# Tuning a minibinder against an IclR family regulator

A tyrosine on a target loop is the landmark of this site, with glutamates beside it, a lysine-bearing loop on one flank and a phenylalanine and leucine on the other. The target is an IclR family transcriptional regulator from Lactobacillaceae, and the binder has 80 residues. Nobody has measured binding here, so every structure and outcome below comes from a prediction.

Target sequence: MNDELNKTVINTFKIIDVIANAKDSVGISNLSVAVSLPKTTVFRLISTLKYLNIIFEDKDKKYSLGSTFLKYVNRVKSKNSLVEIALPFMNQFSKKIKETINLGILYNSQVVYLKSIEGENFSLQVKLMPVAPLYCSSMGKIFLATFSEKQLTHYFATCNLDKKTVNTINNETVLRKEVLAIKKEKIAYDNEEAEYGLSCIAVPIIKCNKVVAAISVSGPTSRMQVRGLKQIKMELENTAQKIIKSLHEENIDDLYINEADF

Starting binder: SEAEEMLAELRSQYFALRRGYNEAKKEGDKRIFKNLLRRLTALENVAEEFLKKVKDPRIRREAEELIEKIKSLKEEIENN

In silico complex, binder last:
Amino acid sequence: MNDELNKTVINTFKIIDVIANAKDSVGISNLSVAVSLPKTTVFRLISTLKYLNIIFEDKDKKYSLGSTFLKYVNRVKSKNSLVEIALPFMNQFSKKIKETINLGILYNSQVVYLKSIEGENFSLQVKLMPVAPLYCSSMGKIFLATFSEKQLTHYFATCNLDKKTVNTINNETVLRKEVLAIKKEKIAYDNEEAEYGLSCIAVPIIKCNKVVAAISVSGPTSRMQVRGLKQIKMELENTAQKIIKSLHEENIDDLYINEADF
Amino acid sequence: SEAEEMLAELRSQYFALRRGYNEAKKEGDKRIFKNLLRRLTALENVAEEFLKKVKDPRIRREAEELIEKIKSLKEEIENN
Repeated sequence: MNDELNKTVINTFKIIDVIANAKDSVGISNLSVAVSLPKTTVFRLISTLKYLNIIFEDKDKKYSLGSTFLKYVNRVKSKNSLVEIALPFMNQFSKKIKETINLGILYNSQVVYLKSIEGENFSLQVKLMPVAPLYCSSMGKIFLATFSEKQLTHYFATCNLDKKTVNTINNETVLRKEVLAIKKEKIAYDNEEAEYGLSCIAVPIIKCNKVVAAISVSGPTSRMQVRGLKQIKMELENTAQKIIKSLHEENIDDLYINEADF
Repeated sequence: SEAEEMLAELRSQYFALRRGYNEAKKEGDKRIFKNLLRRLTALENVAEEFLKKVKDPRIRREAEELIEKIKSLKEEIENN
């Protein structure tokens, strides 16, 4: 019975369990002791887990749970999850606009994609990762606009602002100006900042005066601009309002919404 | 037709990546070239699958020309 089990998988989840149950982030030496494995074995496993975004490594080489788990939680049956509430309105949007619509939340200074509905129109833009950085994604900039000055200062002190395109905003002063505009307008744009040929628009989902999620539309820049950004923006905002109204009517205290850390 | 529309979309994606390379080259930012190459490889694969499905000889010829442009751009980036 036990000989049929993969020990590497078991050891991997033992490491995850120790990290999940710790009060604070955990260093490699403490992990090695807790799971009774050599440091070299633990290092190899946590390097893989970090690559997969299952765990997060801070600047002190200590580990906590990564944001990928939030995506898996939404596949668990729940009557009242944010995804279940949003899904019918996202489907309506996708049928009408025919571009991809995304739902995301903020977790560990990243956007976590909870659900994406691809539109009928062809798009080369296939996401390879379940997360996105805040500084160069439309939903990420929606979340940056909710940060206090202390949180924003911490973000810039700890985040690596890699340049992905010539349009990427990788300068703190410029990004702060963009964040101020987003606070006022309640809309964010990604105009080929993450990927050439891809444009995105995002708006917040607000509950009890708090941004609990964001939705975005993404598509090829050529189609987004030819169709008129005004029409796509209006339909995205309308979809957001339907989701907000439904969240209020259902009195959702879904842990996914309440566990989003701002 | 659906084939003509698909070809137009593939061309549009090619021109976006061509423009991205020209802009990155002007700024001398070679860090972006790996991203562009990955995107061009994905576009090439989609274009080749499209070519397998299309029967119209004119559209097939135009798709083949696009694939050659994609390959040529990849070589241009790799040599820079």

The binder lays two helices across the site. Its M6, E9, L10 and V46 pack on target F122, its I32 and L36 meet that tyrosine, Y196, and its E27 and D29 form salt bridges with target K163. Each candidate is built on and compared with the best design so far, which I call the template.

## G20->N + A24->W + N35->Y + A42->W

This candidate is predicted to weaken binding sharply. The original residues only graze the target: G20 and A24 of helix 1 lie near its Y196, while in helix 2 N35 lies near its K164 and E195, and A42 near its L124. With all four enlarged, the binder finds no reliable placement. Crowding is plausible, but no single mutation can be blamed.

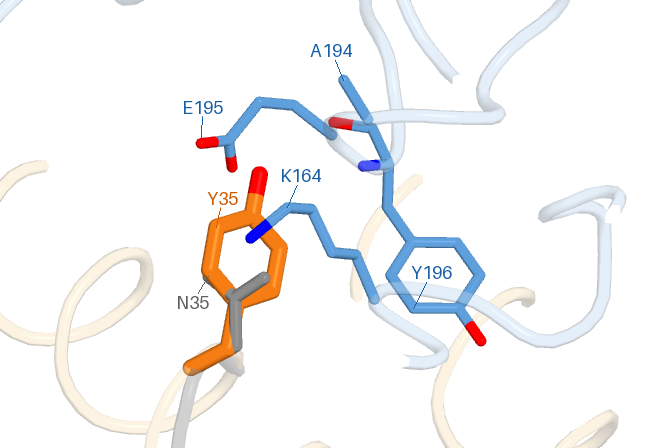
N35->Y overlaid on the template's pose near target K164, A194, E195 and Y196, with the old side chain in gray, the new one in orange and target residues in blue. Dashes in these pictures mark polar contacts in a single prediction; the discussion ignores those that don't recur across predictions.

## N35->Q

The calculation disfavors this mutation. Binder N35 only brushes target K164, A194 and E195, and glutamine offers the same amide with one more methylene of reach. The model cannot place the resulting complex with confidence, so there are no new contacts to explain the loss.

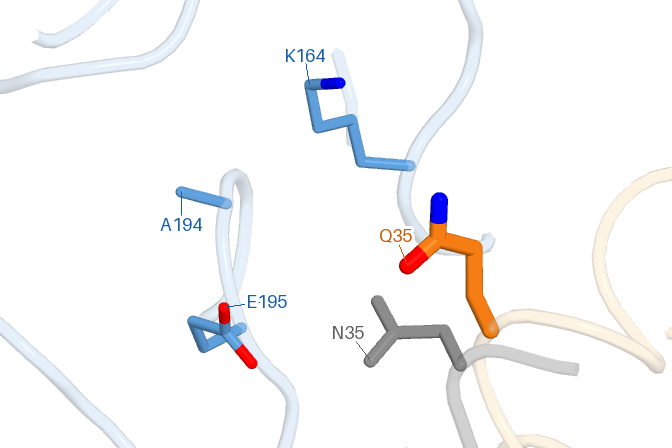
N35->Q beside target K164, A194 and E195.

## G20->R

Arginine here is expected to hurt badly, and the predicted binding mode becomes uncertain. Binder G20 sits just within reach of target Y196. Glycine is usually a poor helix former, but its lack of a side chain may let helix 1 lie close to the ring, leaving too little space for arginine.

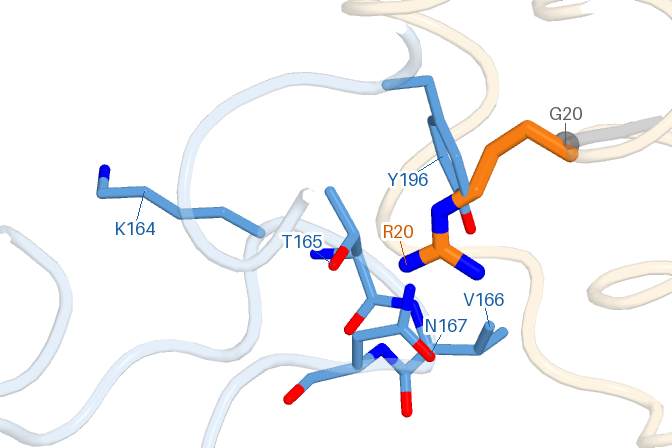
G20->R overlaid on the template's pose near target K164, T165, V166 and Y196.

## Q13->L + R31->E

The pair is predicted to strengthen binding and becomes the template. In helix 1, Q13 packed on target L124, whereas L13 packs on Y196, a natural partner for a nonpolar side chain. Binder A16 and R39 also settle against that ring, although I32 leaves it and the E27 salt bridge goes.

In helix 2, R31 was in marginal contact with target K163, and E31 makes no lasting contact. Removing a positive charge near a lysine could matter as well as the new packing, and this candidate cannot separate the two.

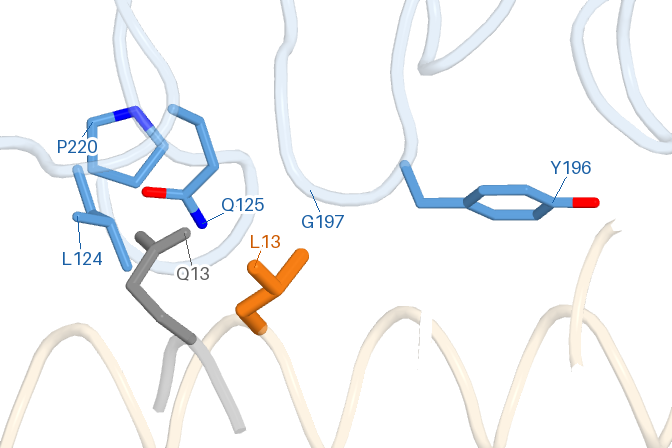
Q13->L among target L124, Q125, Y196, G197 and P220.

## S12->L + A16->L + L17->N + E27->Q

These mutations are strongly disfavored by the calculation, which yields no trustworthy arrangement of the two chains. In the template, binder S12 hydrogen-bonds to target S222, A16 and L17 pack on Y196, and E27 skims V166. The candidate removes the serine hydroxyl, adds bulk beside the tyrosine and turns a hydrophobic partner polar. Any of these could contribute.

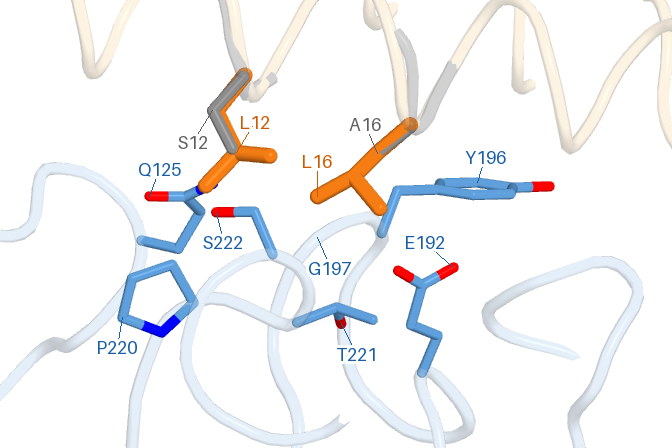
A16->L and S12->L overlaid on the template's pose near target Q125, E192, Y196, G197, P220 and S222.

## N35->Q

On the current template, this mutation is expected to help, and it is carried forward. Where binder N35 hardly reached target K164 and Y196, Q35 hydrogen-bonds to Y196 and to the backbone of K163 and K164. The extra length apparently brings the amide within range.

The same mutation was disfavored before Q13->L + R31->E. That pair may have shifted how the helices sit, which is a reason to retest a mutation when its surroundings change.

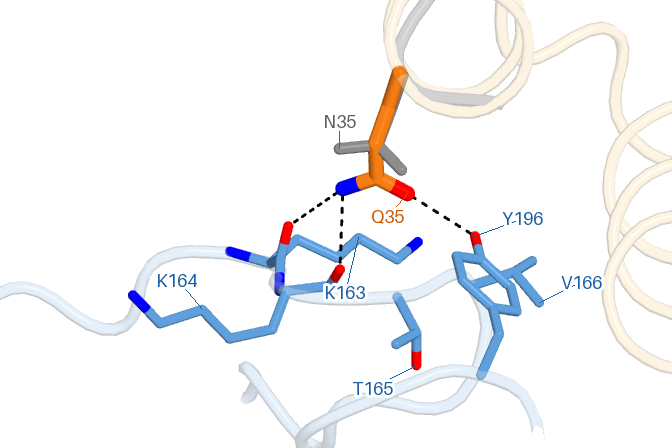
N35->Q beside target K163, K164, T165, V166 and Y196.

## D29->E + L36->K

Predicted binding weakens greatly with this pair. In the binder's loop, E29 keeps the salt bridge that D29 made with target K163. In helix 2, K36 packs on Y196 as L36 did, and adds a salt bridge to E195 and a hydrogen bond to the K164 backbone.

That looks attractive, but binder L13 loses Q125 and Y196, and I32 loses V166. The lost packing, or the cost of partly burying a charge, may outweigh the added polar contacts.

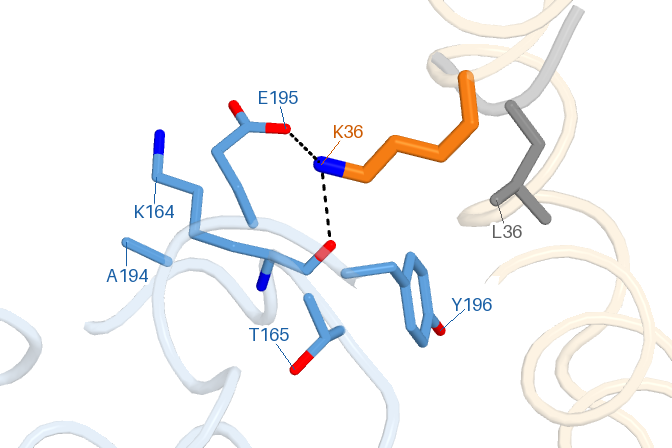
L36->K near target K164, T165, A194, E195 and Y196, with the template overlaid on the new pose.

## I32->V

Trimming this helix 2 side chain is expected to hurt. Binder I32 packs on target K163 and V166, while valine, one carbon smaller, makes only glancing contact with them and Y196. In this template it seems too short to fill the space.

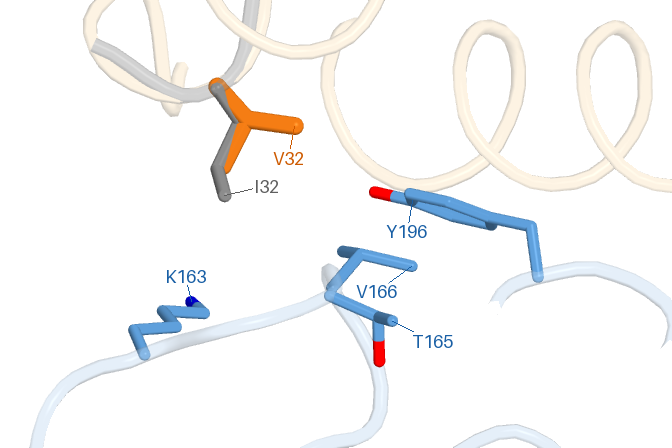
I32->V facing target K163, T165, V166 and Y196.

## R39->Q

The calculation is essentially indifferent, so the template stays. Binder R39 forms a salt bridge with target E195, hydrogen-bonds to the K164 backbone and packs on Y196. Q39 instead packs on E195 and Y196 and hydrogen-bonds to the Y196 backbone, while helix 1 trades some contacts for others. The positive charge appears dispensable when an amide can make contacts of its own.

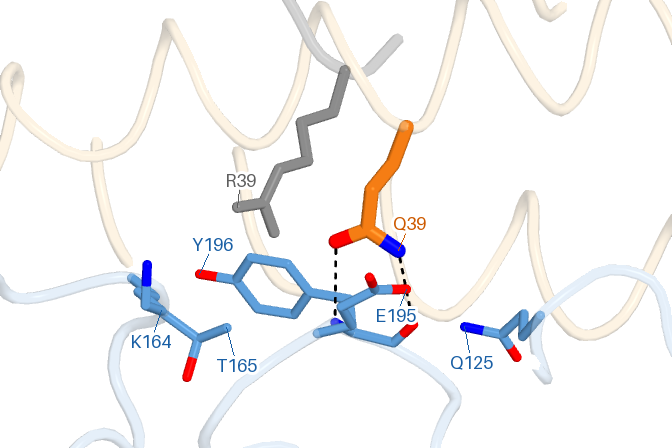
R39->Q near target Q125, K164, T165, E195 and Y196.

## V46->F

Predicted binding hardly changes, and the mutation is set aside. By now V46 in helix 2 has no consistent contact, whereas the larger F46 reaches target L124. Binder L10 also gains L124, but R39 loses its hydrogen bond to the K164 backbone, so the changes may cancel.

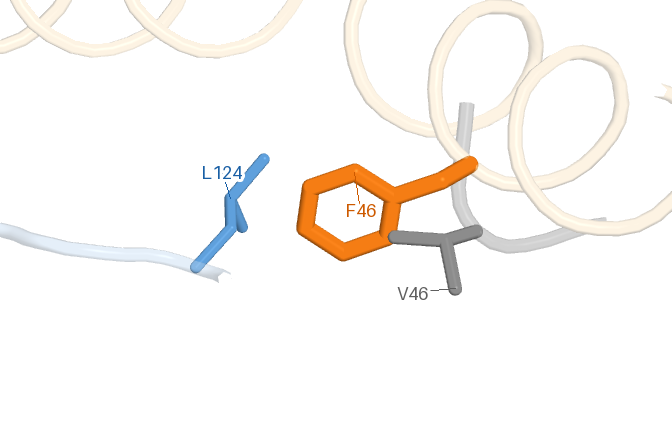
V46->F beside target L124.

## A24->I + D29->W

This combination is predicted to weaken binding severely. Binder I24, like the alanine it replaces, has only a fleeting hold on target V166. W29 packs on K163 but gives up the salt bridge of D29. Elsewhere, L13 moves from Q125 and Y196 to L124, and I32 from V166 to T165. The added bulk may displace the binder, though either mutation could be responsible.

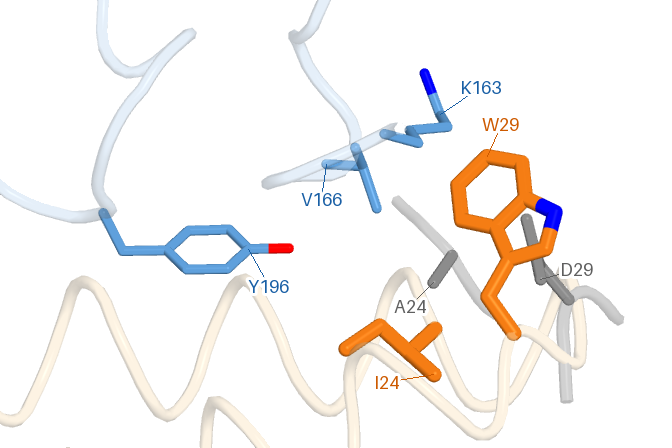
D29->W and A24->I near target K163, V166 and Y196.

## G20->Y

The calculation comes down heavily against tyrosine here. Binder G20 lies at the edge of contact with target V166 and Y196, and with Y20 no dependable complex emerges. Together with the arginine result, this suggests that the light contact at position 20 reflects a tight gap with no room to fill.

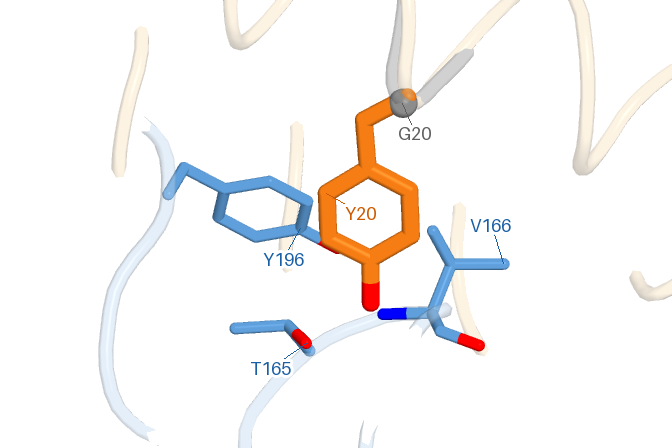
G20->Y overlaid on the template's pose near target T165, V166 and Y196.

## S12->N

Asparagine is favored by the calculation and joins the template. Binder S12 hydrogen-bonded to target S222. N12 keeps that partner, adds hydrogen bonds to Q125 and the backbone of G197, T221 and S222, and packs on P220 and S222. An amide both donates and accepts, which probably suits this cluster of polar groups. The gain comes despite binder Q35 and R39 losing hydrogen bonds to the backbone of K163 and K164, respectively.

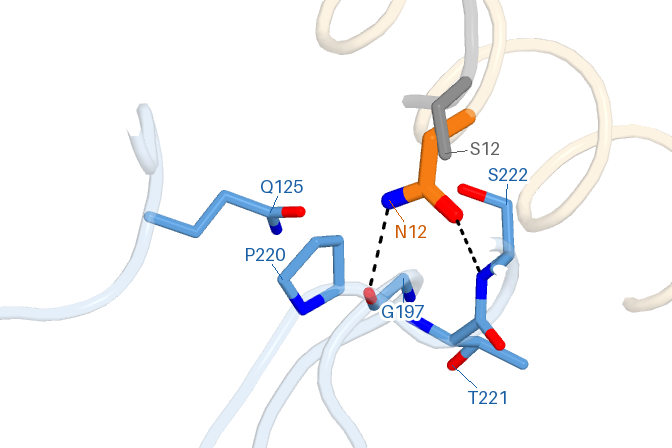
S12->N among target Q125, G197, P220, T221 and S222.

## D29->L + I32->V + R39->Q + V46->F

Together these are predicted to strengthen binding, and all four enter the template. Binder L29 replaces the salt bridge to target K163 with packing, presumably along the lysine's hydrocarbon stem, and E31 now packs there too. V32 lies against K163, K164 and T165, where I32 met K163 and V166. Q39 exchanges the E195 salt bridge for packing on E195 and Y196 and a hydrogen bond to the Y196 backbone. F46 reaches L124, which V46 did not.

Singly, on an earlier template, I32->V was disfavored and R39->Q and V46->F were neutral. It is tempting to credit D29->L, but it is never tested alone, and the mutations may depend on one another or on N12.

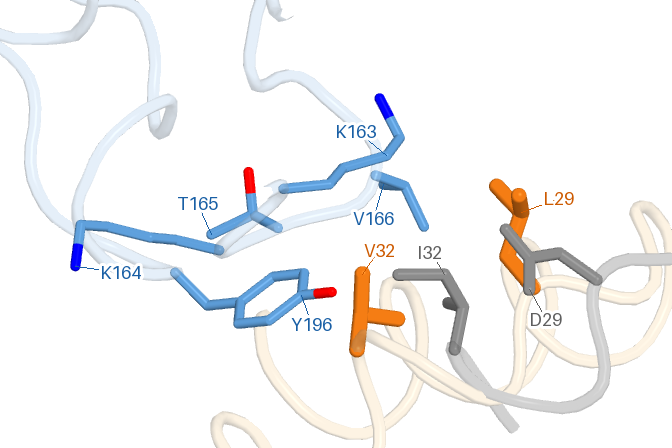
I32->V and D29->L beside target K163, K164, T165, V166 and Y196.

## A16->L

This mutation is expected to hurt, and the template is kept. Binder A16 lightly touches target E192, Y196 and G197, and leucine gains no firm packing there, merely brushing T221 as well. Meanwhile, N12 loses a hydrogen bond to S222 and L13 comes off Q125. The larger side chain probably nudges helix 1 away from those partners.

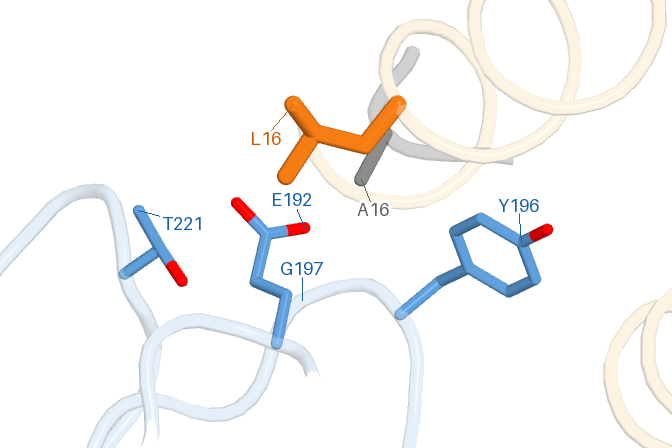
A16->L near target E192, Y196, G197 and T221.

## What this target wants from a binder

The best design carries S12->N + Q13->L + D29->L + R31->E + I32->V + N35->Q + R39->Q + V46->F. It is strongly favored over the starting binder, and its interface is predicted with confidence.

Final binder: SEAEEMLAELRNLYFALRRGYNEAKKEGLKEVFKQLLRQLTALENFAEEFLKKVKDPRIRREAEELIEKIKSLKEEIENN

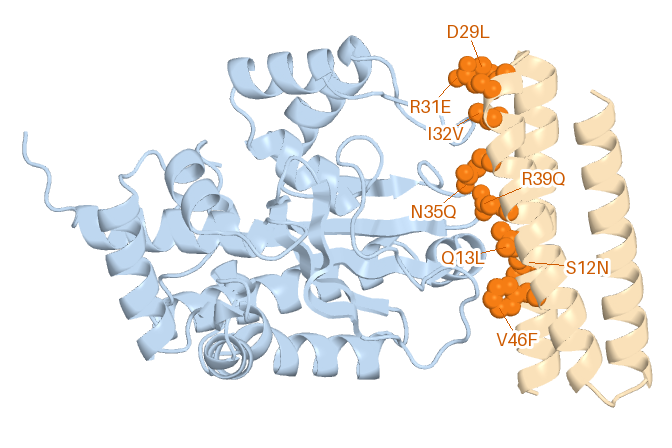
The whole final complex, with the target in pale blue, the binder in pale orange and side chains that differ from the start as orange spheres.

The predictions favor surrounding target Y196 with leucines at binder positions 17 and 36 and glutamines at 35 and 39, whose amides reach the backbone of A194 and Y196. On one flank, nonpolar M6, L10, L13 and F46 cover target F122, L124 and Q125, while E9 pairs with R223 and a small amide at 12 hydrogen-bonds to S222. On the other, L29, E31 and V32 pack along the K163 loop, although valine at 32 is favored only in combination.

The calculations argue for keeping glycine at 20 and alanine at 16, where bulkier side chains are disfavored even alone. Lysine at 36 and tryptophan at 29 also deserve caution, though each appears only within a disfavored pair. Overall, the predictions favor snug packing and well-placed amides, and an extra salt bridge is no guarantee of a better design.